Target sequence: MWRIGKIMKKWSVLIAAALMMTGCQSPAADNRSRSVAEVMNQLSQKADPEQTLVDVEADQIDAFYFFEQGEVLEQQLKMASDTRADQIAVFEVAHPDQARKVIESSLEAMQQQNANYFPEEAAKLKQACIMNKGAIFAVVVGEAADAVCSAGLE

Starting nanobody sequence: QVQLVESGGGLVQAGGSLRLSCAASGRILFINAIGWFRQAQGKEREFVATITWLGGSTYYTNSVKGRFTISRDDATNTVYLQMNSLKPEDTAIYYCAAGLLRDDGPPTEASQYHYWGQGTQVTVSS

In silico complex, binder last:
């Protein structure tokens, strides 16, 4: 039992040396643009801290956002599962100069569809935050939209 | 996450009437249309009737025109199919379906529908 103290000190030194060797790896990823998944995760933490939004199946996203084939390289959409219009969408687009118009048209269609029966939700959609950094576009609908828009994409 | 619950099926004599109901719940904000399809034993599923959310336009397959009426109750998010002058060839499982896609044409194709109920049996005896 009392020889364990020497063994523990040896293991502590060995652990420290192993950490030193693994710490020599280069962090080459710091300068890359964020992925759709990374942006979605960051926005979800800010705009949906209670995790009330659920993933929309990949084959259903084009029912909400009307990008033509080949214009979206990657996409994720989270929406409320009830009658709230609250959502977070993130797209990596082939043509950044055209993507905002597609997003605006899609949101307008959602507004028009709900103007009669869900006017408060249609108003949320009208107040949507649309942001981009390069080819990554994000949409936030809900109470946090204004705050997220002020902060911008990082 | 749209749930569709059908009711109102059953057994009826030829010439009789039934009213099917489809109650929709969940993420209903973005539904473009709610409609009815049917599948007789050994046959392909076929379009019966549908109603669009905006404008309330109705569409029917030819064999049911004048006998079936689709309607909706916006207060309860329920779509109804009133089936009159029933014939033995109307015997089928009737499925409620909800479509999210915005298409150029009438929403009369099964591929335009993303959510489906479990079905309700309609049997018309001679």
């Amino acid at each position: 039992m009392w020889r364990i103290g020497k063994i523990m000190k040896k293991w502590s030194v060995l652990i420290a040396a192993a950490l030193m060797m693994t710490g020599c790896q280069s962090p080459a990823a710091d300068n890359r643009s964020r992925s759709v998944a990374e942006v979605m995760n960051q926005l979800s933490q800010k705009a949906d801290p209670e995790q009330t939004l659920v993933d929309v199946e990949a084959d259903q996203i084009d029912a909400f956002y009307f990008f033509e084939q080949g214009e979206v390289l990657e996409q994720q959409l989270k929406m409320a599962s009830d009658t709230r219009a609250d959502q977070i969408a993130v797209f990596e687009v082939a043509h950044p100069d055209q993507a905002r118009k597609v997003i605006e048209s899609s949101l307008e269609a959602m507004q028009q569809q709900n103007a009669n029966y869900f006017p408060e939700e249609a108003a949320k959609l009208k107040q949507a935050c649309i942001m981009n950094k390069g080819a990554i576009f994000a949409v936030v609908v809900g109470e946090a939209a204004d705050a997220v828009c002020s902060a911008g994409l990082e | 996450q749209v749930q569709l619950v059908e009711s109102g099926g059953g057994l009826v004599q030829a010439g009789g009437s039934l009213r099917l109901s489809c109650a929709a719940s969940g993420r209903i904000l973005f539904i473009n249309a709610i409609g009815w399809f049917r599948q007789a034993q050994g046959k392909e599923r076929e379009f019966v009737a549908t109603i669009t959310w905006l404008g309330g336009s109705t569409y029917y397959t030819n064999s049911v025109k004048g006998r079936f009426t689709i309607s909706r109750d916006d207060a309860t998010n329920t779509v109804y199919l009133q089936m009159n002058s029933l014939k033995p060839e109307d015997t089928a499982i009737y499925y409620c379906a909800a479509g999210l896609l915005r298409d150029d044409g009438p929403p009369t194709e099964a591929s335009q529908y993303h959510y489906w109920g479990q079905g309700t049996q309609v049997t018309v005896s001679s």

The site on the target, a DUF4358 domain-containing protein from Holdemania, centred on a hydrophobic patch formed by F64, M79 and M110, bordered by polar residues such as Q60, Q113 and N114. The nanobody engaged it mainly through its CDR1 and CDR3 loops. Residues are numbered sequentially along each chain, not by an antibody scheme. All structures and outcomes were computational predictions rather than laboratory measurements.

## Design 1: G26D + I28N

In CDR1, G26 grazed target S81, D82 and T83, while I28 rested against T83. The modelled interface deteriorated sharply relative to the starting nanobody, which remained the current lead. No reliable binding mode emerged; crowding at position 26 or lost hydrophobic contact at 28 may have been responsible.

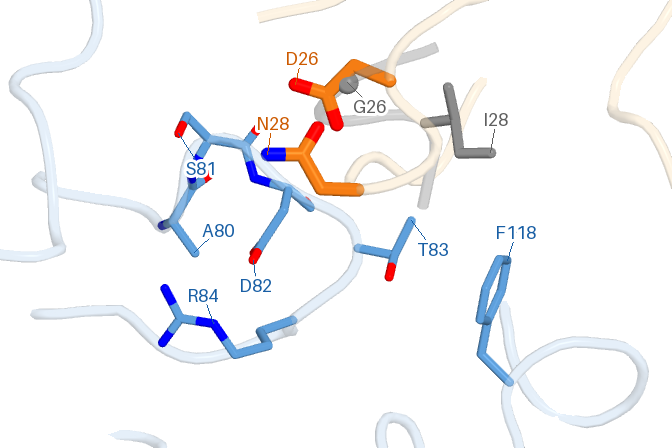
G26D + I28N overlaid on the earlier pose near target S81, D82 and T83, with old side chains gray, new ones orange and target residues blue. Dashes in these pictures mark polar contacts in a single prediction; the discussion ignores those that don't recur across predictions.

## Design 2: L100W

L100 in CDR3 lay against target A63 and F64. Tryptophan greatly decreased predicted affinity. The nanobody could not be placed reliably, perhaps because the indole ring was too bulky.

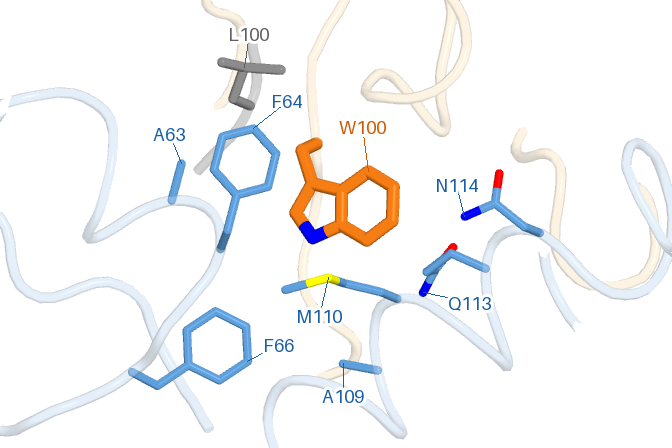
L100W with target A63, F64 and F66.

## Design 3: L100E + Y115Q

The same leucine was replaced along with Y115, which touched and hydrogen-bonded to target Q60. The design ranked far worse, with an uncertain pose. A charge beside target F64 was plausibly costly, although the lost tyrosine could also have mattered.

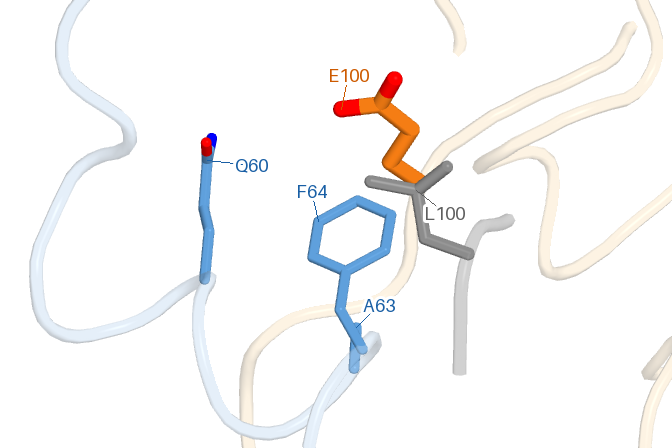
L100E with target Q60, A63 and F64.

## Design 4: F30L + R102Y

F30 in CDR1 covered target F64, M79 and M110 and hydrogen-bonded to Q113 through its backbone; R102 in CDR3 contacted target F66 and A109. The modelled interaction became much weaker, leaving no dependable pose. Leucine may have underfilled the patch, or tyrosine substituted poorly for the flexible, charged arginine.

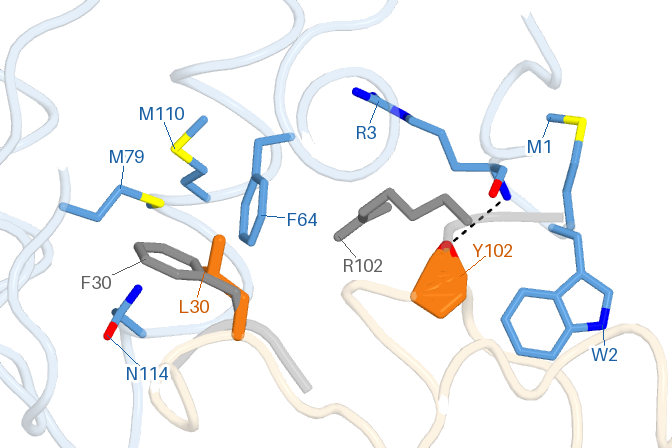
F30L + R102Y with target residues including F64, M79 and M110.

## Design 5: F30K + L54A

F30 was exchanged together with L54, a CDR2 residue touching target Q112. This was predicted to weaken binding severely. No clear arrangement was found, possibly because lysine brought charge into the hydrophobic patch while alanine offered less contact surface.

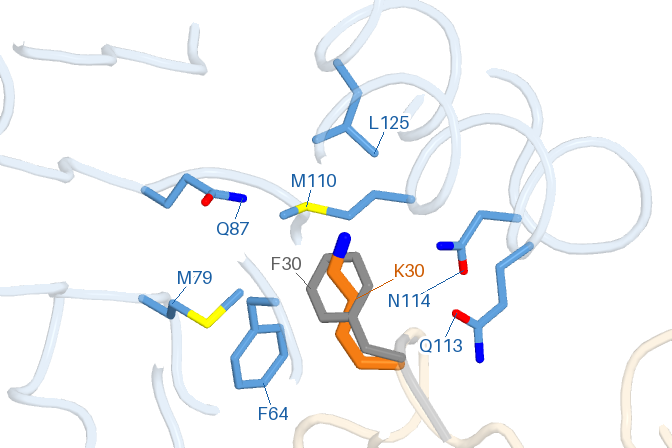
F30K overlaid on the earlier pose among target F64, M79 and M110.

## Design 6: R27F + H114L

R27 in CDR1 lay along target M79 and shared a backbone hydrogen bond with S81; the nanobody's H114 had no persistent contact. Predicted affinity decreased steeply. With the pose unresolved, the contacts offered no explanation.

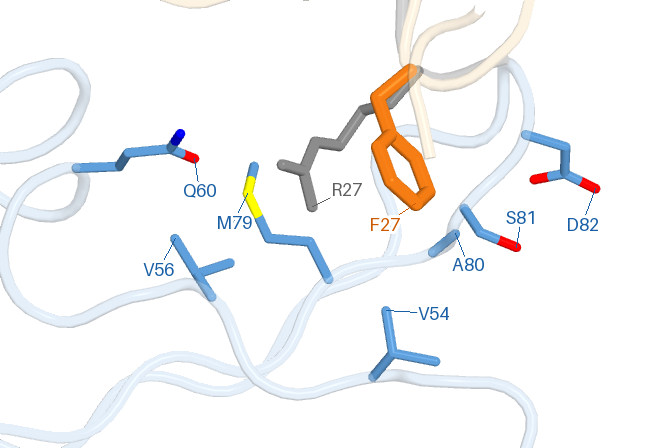
R27F overlaid on the earlier pose near target M79 and S81.

## Design 7: F30V + Y115R

These replacements removed the aromatic rings facing the target's hydrophobic patch and Q60, respectively. The modelled interface deteriorated greatly, and its geometry became uncertain. Valine was perhaps too short to span the patch, though its effect was not isolated.

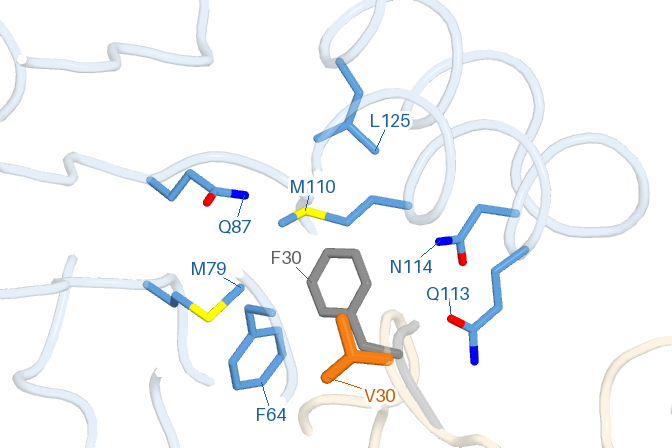
F30V overlaid on the earlier pose among target F64, M79 and M110.

## Design 8: L100S

Serine replaced the leucine against target A63 and F64. The design ranked far worse and had no trustworthy pose. A small polar side chain probably could not supply leucine's hydrophobic contact.

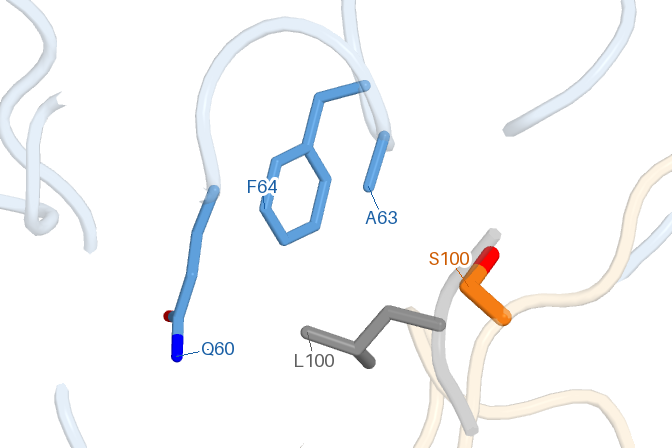
L100S overlaid on the earlier pose near target Q60, A63 and F64.

## Design 9: L100F

Phenylalanine offered target A63 and F64 an aromatic ring in place of leucine. Predicted affinity decreased markedly, and placement was again unreliable. Alongside tryptophan and serine, this suggested that position 100 depended on shape as well as hydrophobicity.

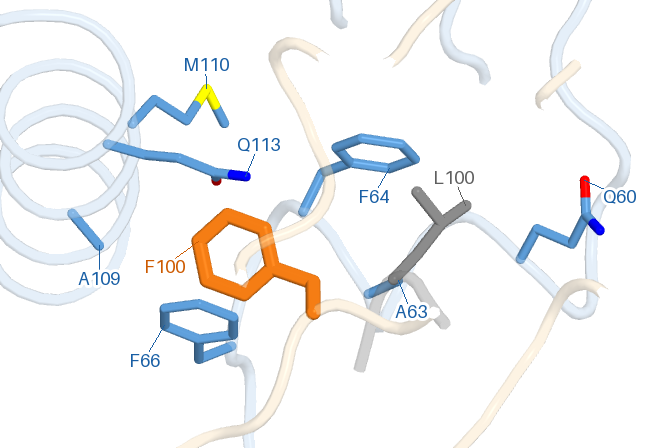
L100F with target A63, F64 and F66.

## Design 10: N32S

N32 in CDR1 only brushed target Q113. With serine the modelled interface improved, and this design became the current lead. S32 remained marginal to Q113, but L101 in CDR3 gained contacts with target F66, M110 and Q113. The smaller residue may have let CDR3 settle closer.

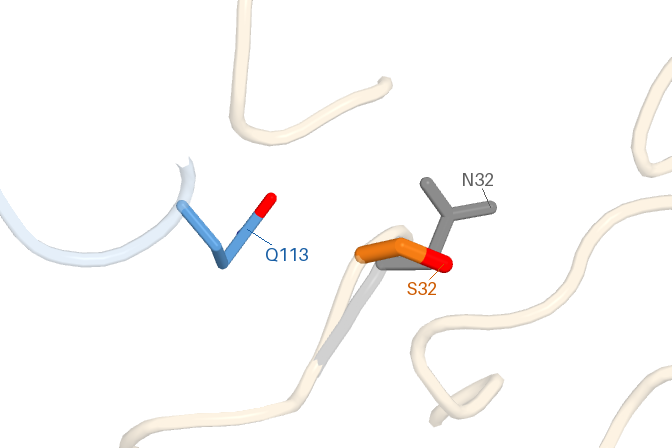
N32S beside target Q113.

## Design 11: R27Q + S32E

R27 had contacted target M79 and S81, and S32 skimmed Q113. The modelled interaction was far weaker than the current lead's, with no well-defined pose. Glutamate may have cancelled the advantage of a small residue, or glutamine covered M79 less well.

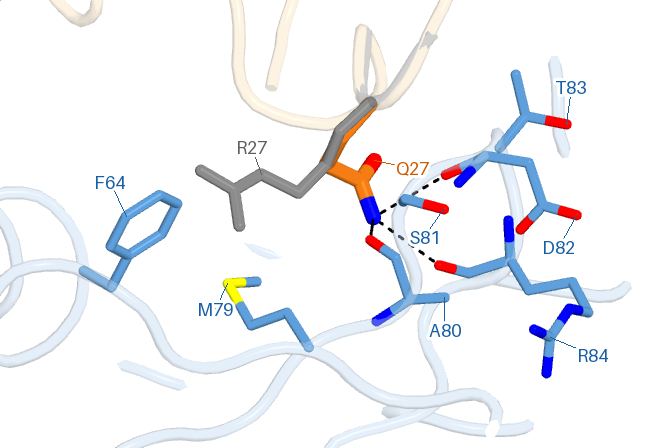
R27Q with target M79, A80 and S81.

## Design 12: L54V + D103Q

In the current lead, L54 rested on target Q113, while D103 in CDR3 made no lasting contact. Predicted affinity increased, and both replacements were carried forward. V54 still touched Q113 and Q103 remained unengaged, so the contacts did not explain the gain.

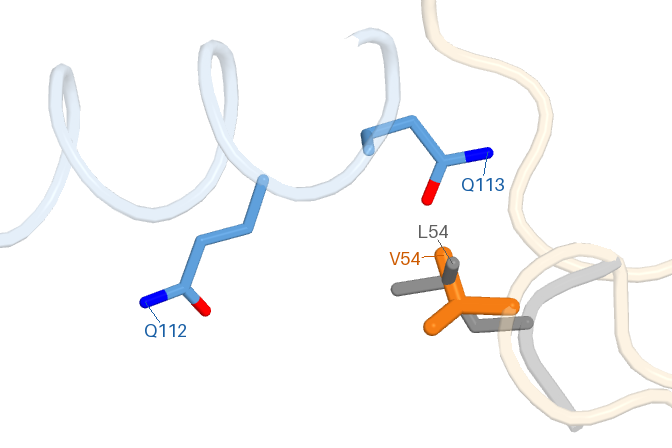
L54V beside target Q112 and Q113.

## Design 13: S32K + L100G

S32 lay at the edge of target Q113, and L100 now contacted target Q60, A63 and F64. The pair was predicted to weaken binding greatly. K32 still grazed Q113, but G100 made no stable contact. Although R27 gained a hydrogen bond to the target A80 backbone, F30 lost target L125, L101 lost target A109, and R102 lost its backbone bond to target A63. Glycine may have loosened CDR3, with lysine possibly contributing.

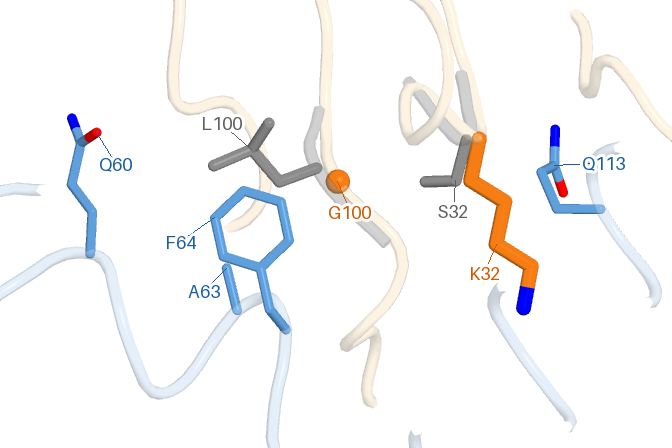
S32K + L100G with target Q60, A63, F64 and Q113.

## Design 14: V54P + L101A

V54 touched target Q113, whereas L101 spanned target F66, A109, M110 and Q113. The modelled interface deteriorated substantially. P54 retained Q113, but A101 reached only target A63. F30 gained a backbone hydrogen bond to Q113 while losing target L125, and R102 no longer rested against A63. Losing leucine's broad contact seemed the likelier cause, although proline could have strained CDR2.

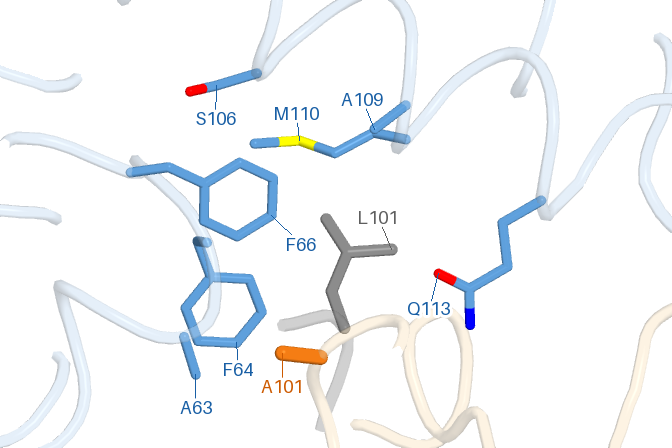
L101A with target A63, F66, A109, M110 and Q113.

## Design 15: V54I + P107A

V54, against target Q113, was replaced along with P107, a CDR3 residue without a consistent target partner. The design ranked worse. I54 touched both target Q112 and Q113, so lost contact there was not the explanation; removing proline may have made CDR3 less rigid.

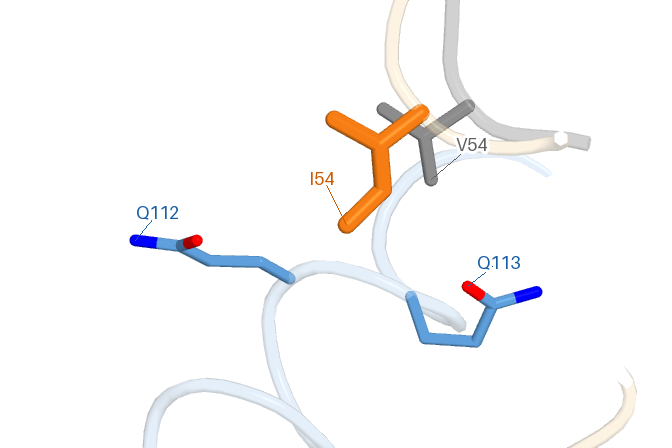
V54I beside target Q112 and Q113.

## Design 16: W53H + G99L

W53 in CDR2 scarcely reached target Q113, and G99 in CDR3 had no sustained contact. The modelled interaction became stronger, and both replacements were kept. H53 lay against Q113 and hydrogen-bonded to its backbone, while L99 remained unengaged. L101 gained target F64, although framework D74 lost its hydrogen bond to target Y117. Histidine's new bond, a reshaping of CDR3 by leucine, or both could have accounted for the gain.

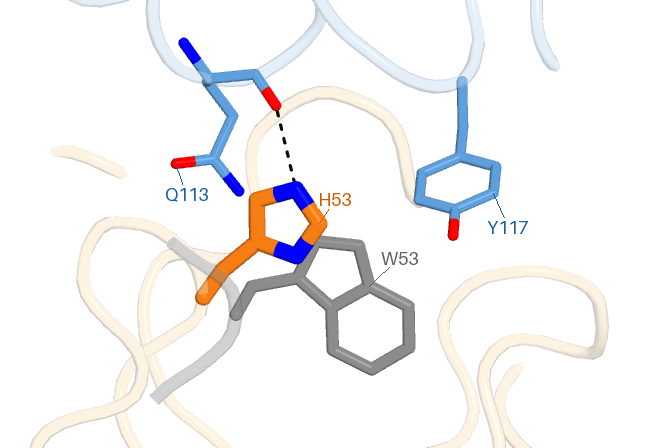
W53H with target Q113 and Y117.

## The resulting interface

Design 16, carrying N32S + W53H + L54V + G99L + D103Q, was the best overall and ranked far better than the starting nanobody.

Final sequence: QVQLVESGGGLVQAGGSLRLSCAASGRILFISAIGWFRQAQGKEREFVATITHVGGSTYYTNSVKGRFTISRDDATNTVYLQMNSLKPEDTAIYYCAALLLRQDGPPTEASQYHYWGQGTQVTVSS

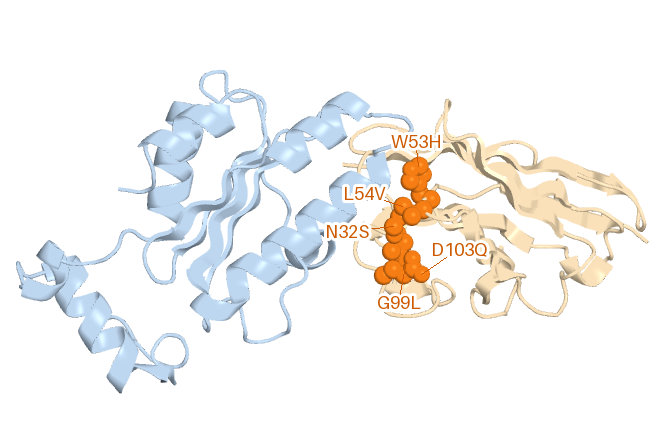
The final complex, with the target pale blue, the nanobody pale orange and the replaced side chains as orange spheres.

The predictions favored a hydrophobic core built from CDR1 and CDR3: L29 against target A85 and F118, an aromatic F30 over target F64, M79 and M110, and leucines at 100 and 101 covering target A63, F64 and F66. Polar contacts surrounded it. R27 bonded to the target S81 backbone, I31 and H53 to target Q113, and Y115 to target Q60, while R102 formed a salt bridge with target E68 and hydrogen bonds to the nearby backbone.

Single replacements gave the clearest guidance, favoring a small serine at 32 and leucine over aromatic or small polar residues at 100. Paired replacements suggested, less firmly, keeping histidine at 53, valine at 54 and arginine at 27 and 102, and avoiding charge at 30, 32 and 100 or smaller side chains at 30 and 101.